Mutating a minibinder against a DUF2203 family protein

The target was a DUF2203 family protein from a Chloroflexota bacterium, possibly a single domain of it. Its site was mostly helical, with a stretch of strand and loop alongside. The binder was a 90-residue miniprotein. All structures and outcomes here were computed, and none was checked by experiment.

Target sequence: MPGTANRSGLPAAGAICPKTRPNKAGRGPLEEERLYSLKEARALLPATVRRLEQIAKLRGQMRAWGSAAEGMAPAEGDAPGLDELLASMNARLRELSDDGILVRDLRSGIIDFPGRDADGPLCWCFRLGEPDILYWHRPDEGFAGRKPVAEDC

Starting binder: SEEEVMKLKLEIYEDLAEHYEKLIKELMEKKDSGDDEAKKKFFKRIKEFLERILKFREEKVEILKASGGEISGSSEKAAKRIEKLIEILK

The binder's first helix lay across the target's Leu93, Met89, Met62 and Arg63, while its second reached Trp65, Gly66, Leu82 and Asp83. Each mutant was made from, and compared with, the best design so far, the incumbent.

With glutamate 2 to leucine and valine 5 to alanine, predicted affinity fell sharply. The binder's Val5 had rested against the target's Leu93, which alanine only grazed. Position 2 traded a faint contact with the target's Arg94 for an equally faint one with Ser97. Lost hydrophobic packing was a plausible cause, though the two mutations were not separated.

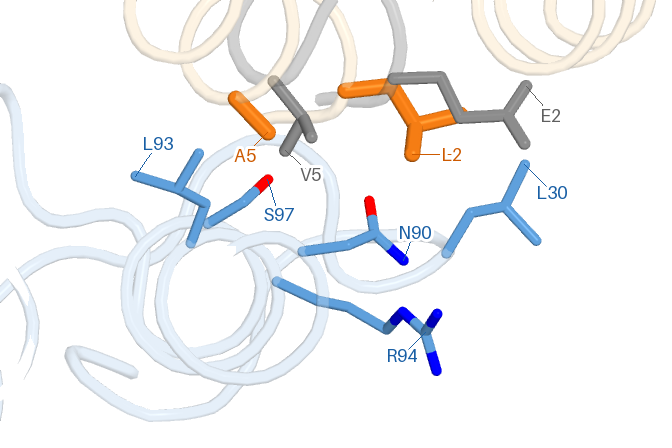
Valine 5 to alanine and glutamate 2 to leucine near the target's Leu93, Arg94 and Ser97, with old side chains gray, new ones orange and target residues blue. The close-ups each come from a single predicted structure, whose polar contacts are dashed; the text counts only contacts that most of the models share.

A mutant combining serine 1 to histidine, glutamate 2 to tyrosine and tyrosine 20 to valine came out far behind in the prediction. It could not be placed reliably on the target. Previously, the binder's Ser1 had made a backbone hydrogen bond to the target's Ser97, and Tyr20 had bonded to the Met62 backbone while covering Gly66. Valine has neither tyrosine's reach nor its hydroxyl, which may have contributed.

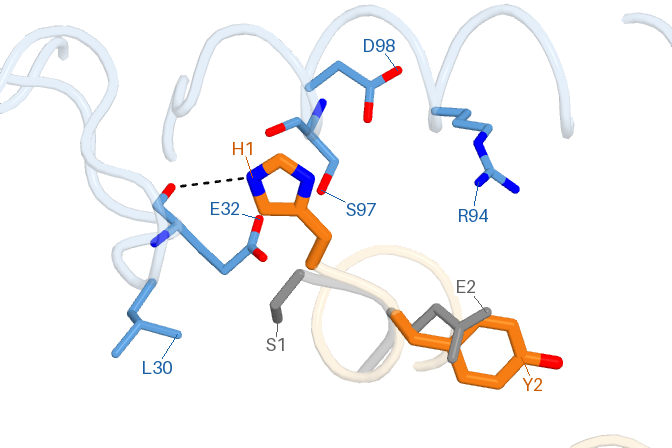
Serine 1 to histidine and glutamate 2 to tyrosine near the target's Arg94, Ser97 and Asp98.

Changing glutamate 2 to aspartate, leucine 23 to lysine and leucine 27 to phenylalanine left predicted affinity about level. The binder's Asp2 formed a salt bridge with the target's Arg94, but position 23 still only brushed Ser67, and position 27 had no lasting contact. The new bridge brought no net gain in this company, and the starting design stayed.

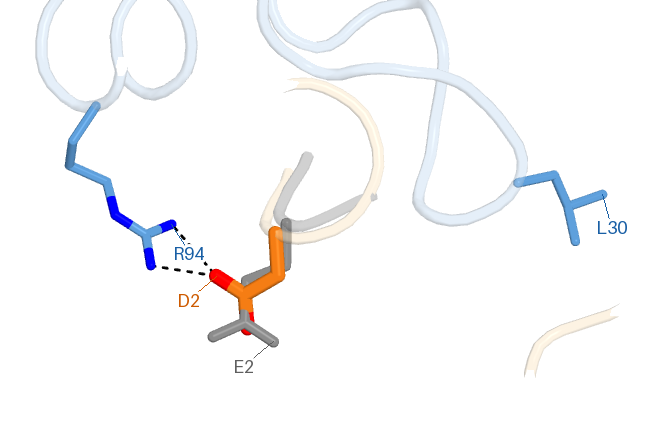
Glutamate 2 to aspartate beside the target's Arg94.

Histidine 19 to glutamine with arginine 45 to valine was expected to give a much weaker binder, and its placement was uncertain. The binder's His19 had lain against the target's Arg63 and hydrogen-bonded to it, including its backbone, while Arg45 had leaned on Trp65. Glutamine lacks the flat ring and valine is short, so either could have been responsible.

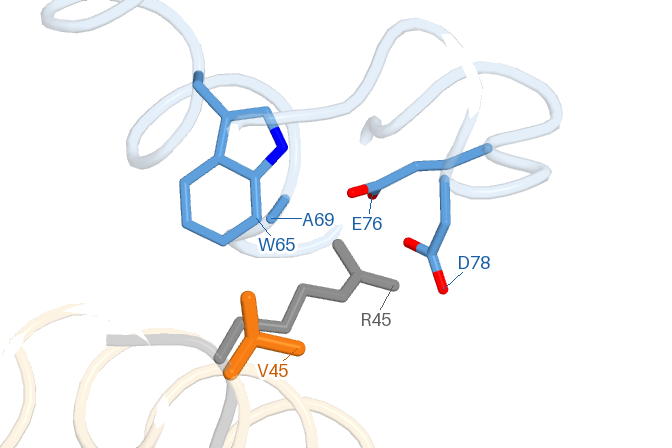
Arginine 45 to valine near the target's Trp65 and Ala69, with the mutant overlaid on the earlier pose.

Lysine 9 to alanine came out ahead in the prediction and became the incumbent. The binder's Lys9 had hydrogen-bonded to the target's Asn90 and lain against both Asn90 and Leu93, whereas alanine hardly reached either. Meanwhile, the binder's Phe56 gained contact with the target's Asp83 and Leu86. Removing a long, charged side chain may have let the helices settle better, outweighing the lost bond.

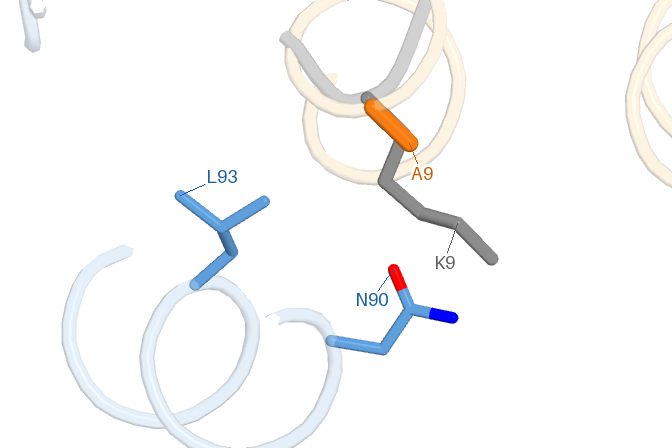
Lysine 9 to alanine beside the target's Asn90 and Leu93.

Predicted affinity dropped steeply with glutamate 2 to tryptophan, lysine 41 to histidine and phenylalanine 49 to tryptophan. The binder's Glu2 made a salt bridge to the target's Arg94 in the incumbent, and tryptophan could not replace it. Trp49 kept the target's Trp65 and Leu82 but lost Met62, and the binder's Arg45 came away from Trp65. Position 41 stayed off the interface. The larger ring at 49 may have fitted poorly, although the lost bridge was another candidate.

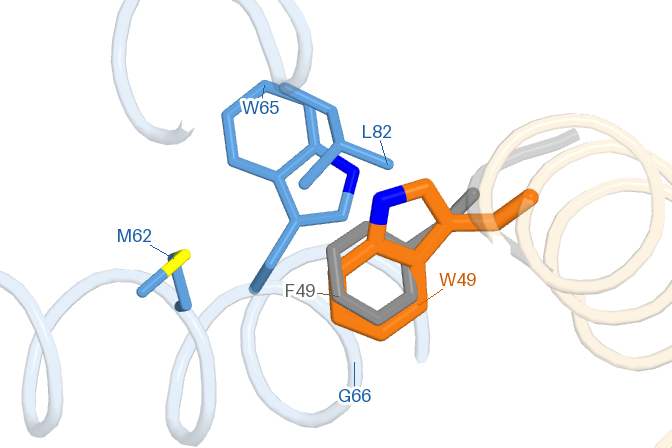
Phenylalanine 49 to tryptophan among the target's Met62, Trp65 and Leu82.

Tyrosine 20 to aspartate, phenylalanine 42 to valine and phenylalanine 49 to glutamate together made a weaker predicted binder. The binder's Tyr20 had been bonding to the backbone of the target's Met62, Arg63 and Gly66, but aspartate held no persistent contact. Position 42 shifted from the target's Gly66 and Ser67 to Ala69, and Glu49 lost Met62. Glycine leaves backbone exposed for a ring to cover, so removing these aromatics probably left that patch poorly matched.

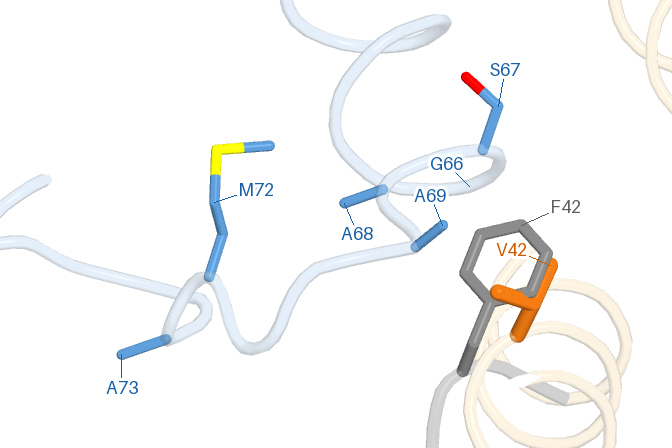
Phenylalanine 42 to valine near the target's Gly66, Ser67 and Ala69.

The mutant carrying leucine 8 to glutamate and lysine 41 to glutamine finished well behind in the prediction. The binder's Leu8 had nestled against the target's Leu93 and Val103, while glutamate merely skimmed Ile101, and the binder's Ser1 lost its bond to the target's Ser97. Since position 41 had no stable contact in either form, a charge on this hydrophobic patch was the likelier cause.

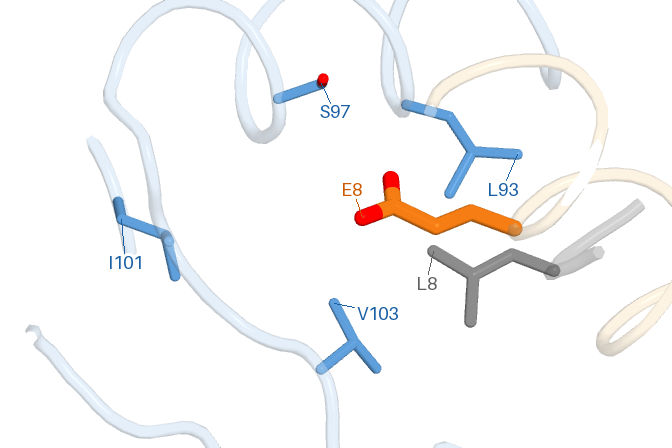
Leucine 8 to glutamate near the target's Leu93, Ile101 and Val103.

Alanine 9 to serine made little difference to predicted affinity, and alanine was retained. Both side chains only grazed the target's Asn90 and Leu93, with some reshuffling of contacts nearby. Set beside the lysine result, this suggested that small size mattered more than polarity here.

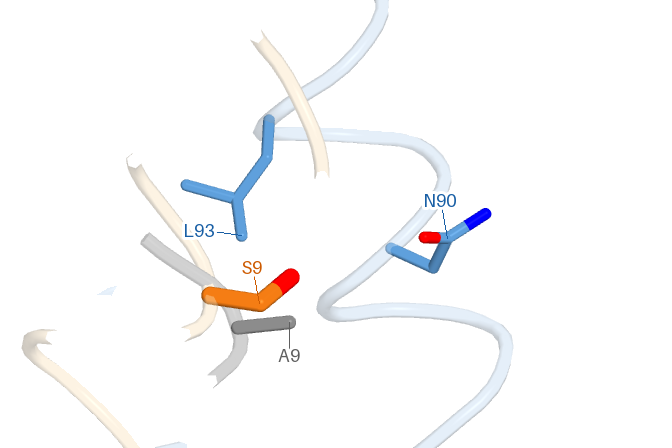
Alanine 9 to serine beside the target's Asn90 and Leu93.

For glutamate 2 to glutamine, lysine 41 to arginine and arginine 45 to glutamate, predicted affinity fell. The neutral Gln2 gave up the salt bridge to the target's Arg94. The binder's Glu45 still lay against the target's Trp65, and touched Pro74, but lacked arginine's hydrogen bond to the Trp65 backbone, which a charged carboxylate cannot donate. Arg41 made no lasting contact. Either lost polar interaction could have explained the decline.

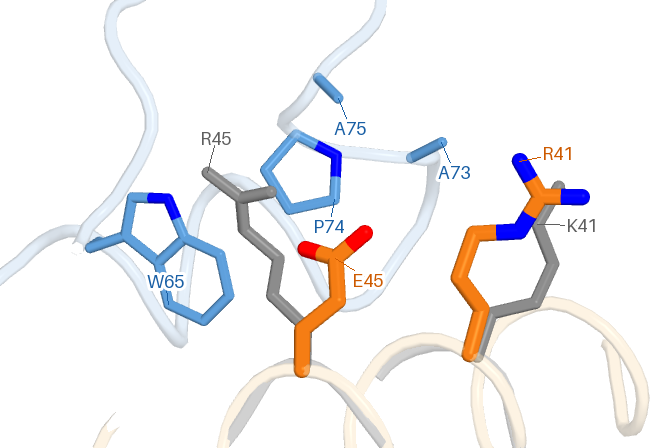
Arginine 45 to glutamate and lysine 41 to arginine near the target's Trp65 and Pro74, with the old binder overlaid on the new pose.

Leucine 8 to isoleucine was expected to be a weaker binder. Isoleucine met the same target residues, Leu93 and Val103, while far away the binder's Phe42 moved from the target's Gly66 to Glu70. The contacts offered no clear explanation, though branching close to the backbone may suit this helical position less well.

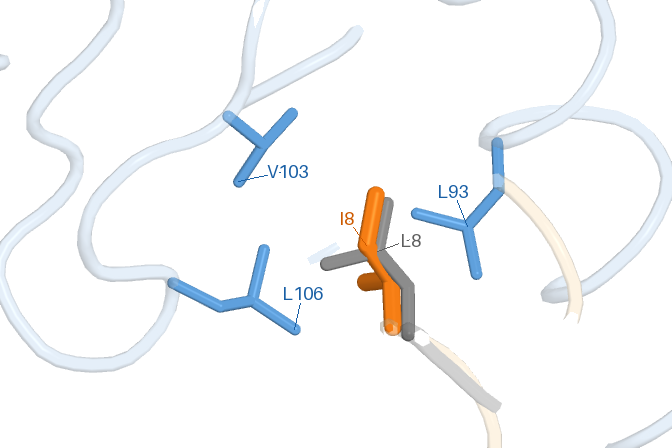
Leucine 8 to isoleucine among the target's Leu93, Val103 and Leu106.

Pairing histidine 19 to leucine with tyrosine 20 to valine put the mutant far behind in the prediction, with no dependable binding arrangement. Neither new side chain can form hydrogen bonds, whereas the old pair had bonded to the target's Met62, Arg63 and Gly66. Hydrophobicity alone seemed insufficient on that stretch of backbone.

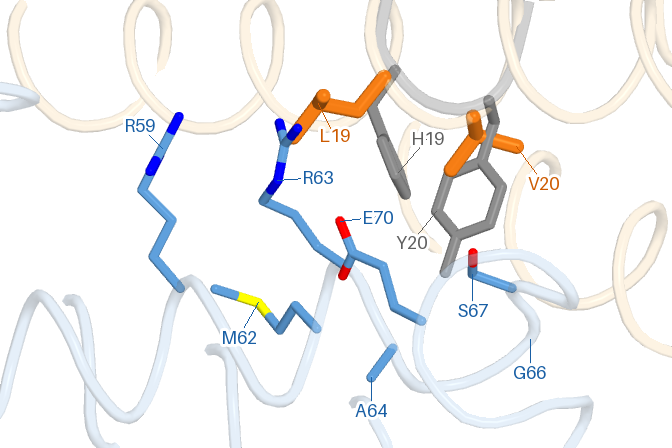
Tyrosine 20 to valine and histidine 19 to leucine near the target's Met62, Arg63 and Gly66, with the mutant overlaid on the earlier pose.

With phenylalanine 42 to tyrosine and phenylalanine 56 to tryptophan, predicted affinity rose, and this became the incumbent. The binder's Tyr42 stayed over the target's Gly66. Where Phe56 had touched the target's Asp83 and Leu86, Trp56 covered Leu86 and Met89 and hydrogen-bonded to Asn90. An indole offers both a broad hydrophobic face and a donor, apparently a good match for this mixed surface, but neither mutation was tested alone.

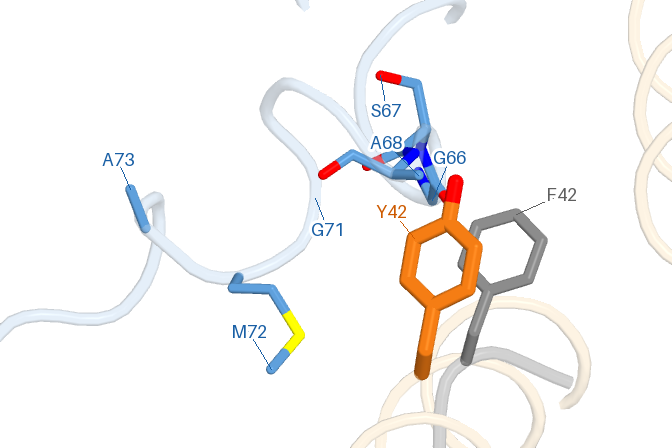
Phenylalanine 42 to tyrosine near the target's Gly66 and Ser67.

Histidine 19 to aspartate, phenylalanine 49 to tyrosine and arginine 52 to valine yielded a far weaker predicted binder, whose position on the target was unresolved. The mutations disturbed the ring against the target's Arg63, added a hydroxyl near Met62, Trp65 and Leu82, and removed the binder's salt bridge to Asp83. The loss could not be apportioned, but every mutant lacking His19 had now left the pose in doubt.

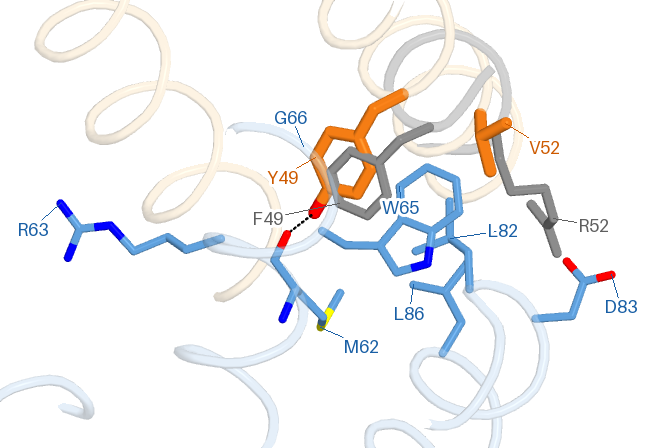
Phenylalanine 49 to tyrosine and arginine 52 to valine near the target's Met62, Trp65, Leu82 and Asp83.

Aspartate 15 to serine with isoleucine 53 to valine lowered predicted affinity greatly, and the binder adopted a different pose. Its Asp15 had formed salt bridges with the target's Arg59, Arg63 and Arg107, whereas Ser15 bonded to Glu70 instead. Position 53 had no regular target contact either way, so the acid probably helped fix the binder against that arginine cluster.

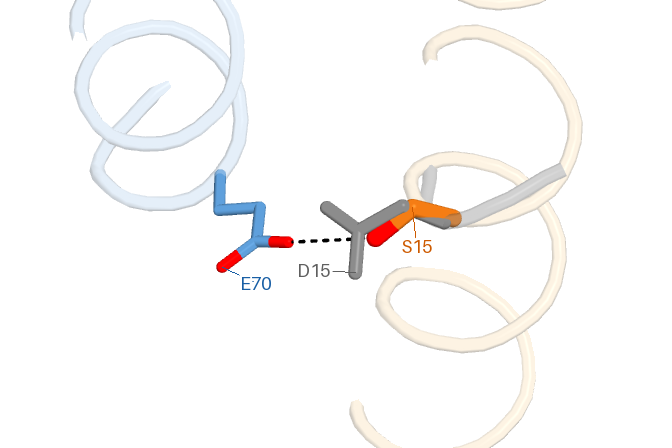
Aspartate 15 to serine with the target's Glu70, the old binder overlaid on the new pose.

The combination of lysine 41 to arginine, arginine 45 to histidine and lysine 60 to asparagine was expected to be a stronger binder and took over as incumbent. The binder's His45 preserved the bond to the target's Trp65 backbone, added another to that residue, and lay against Trp65 and Ala69. Asn60 kept lysine's bond to the target's Asn90, and Arg41 stayed clear. The binder's Glu11 also engaged the target's Leu106, despite sitting near the like-charged Asp105. A compact ring able to donate hydrogen bonds may have suited position 45, though its share was not isolated.

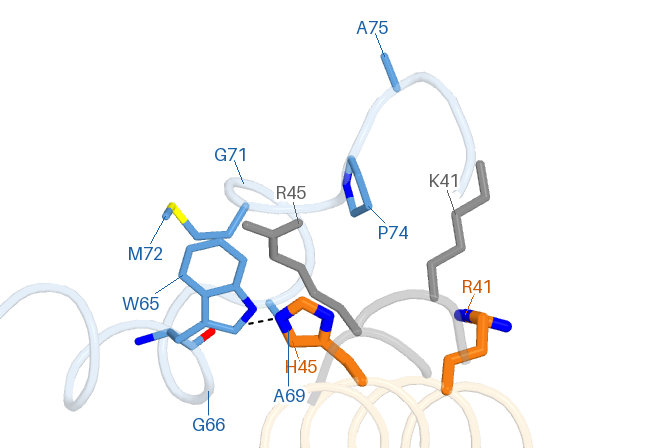
Arginine 45 to histidine and lysine 41 to arginine near the target's Trp65, Gly66 and Ala69.

Leucine 27 to valine, arginine 52 to alanine and isoleucine 53 to phenylalanine came out a long way behind in the prediction. The binder's Ala52 still touched the target's Leu82 but lost Leu86 and the Asp83 salt bridge, and Glu11 left the target's Leu106. Neither Val27 nor Phe53 held contact with the target. Losing arginine's charge and long stem was the most visible cause, although altered packing within the binder remained possible.

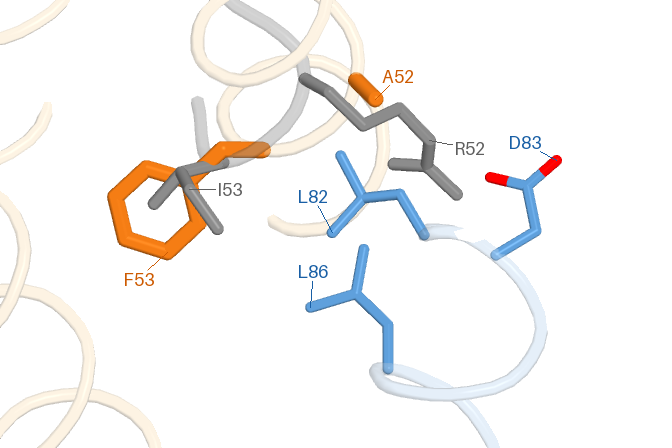
Arginine 52 to alanine and isoleucine 53 to phenylalanine near the target's Leu82, Asp83 and Leu86.

The best design overall carried lysine 9 to alanine, lysine 41 to arginine, phenylalanine 42 to tyrosine, arginine 45 to histidine, phenylalanine 56 to tryptophan and lysine 60 to asparagine. It was expected to be a much stronger binder than the start, and its interface was modelled with confidence.

Final binder: SEEEVMKLALEIYEDLAEHYEKLIKELMEKKDSGDDEAKKRYFKHIKEFLERILKWREENVEILKASGGEISGSSEKAAKRIEKLIEILK

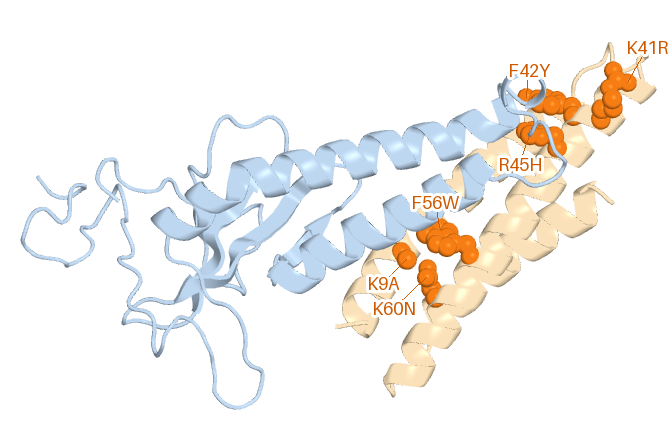
The final complex, with the target pale blue, the binder pale orange and side chains that differ from the start as orange spheres.

On the binder's first helix, the predictions favored leucine at 8 against the target's Leu93 and Val103, with a small residue at 9. These preferences had the cleanest support, from single mutations. Combined mutations pointed to valine at 5, acids at 2 and 15 facing the target's arginines, and His19 and Tyr20 bonding to the target's backbone from Met62 to Gly66. The binder's Ile12 and Leu16 supplied further hydrophobic contact but were never varied.

On the second helix, the predictions favored an aromatic at 42 over the target's Gly66, histidine at 45 beside Trp65, phenylalanine at 49 against Met62 and Leu82, arginine at 52 for Asp83, and tryptophan at 56 across Leu86, Met89 and Asn90. They argued against a charge or isoleucine at 8 and lysine at 9, and, more tentatively, against stripping the rings from 19 and 20, replacing Phe49 or removing the charges at 15 and 52.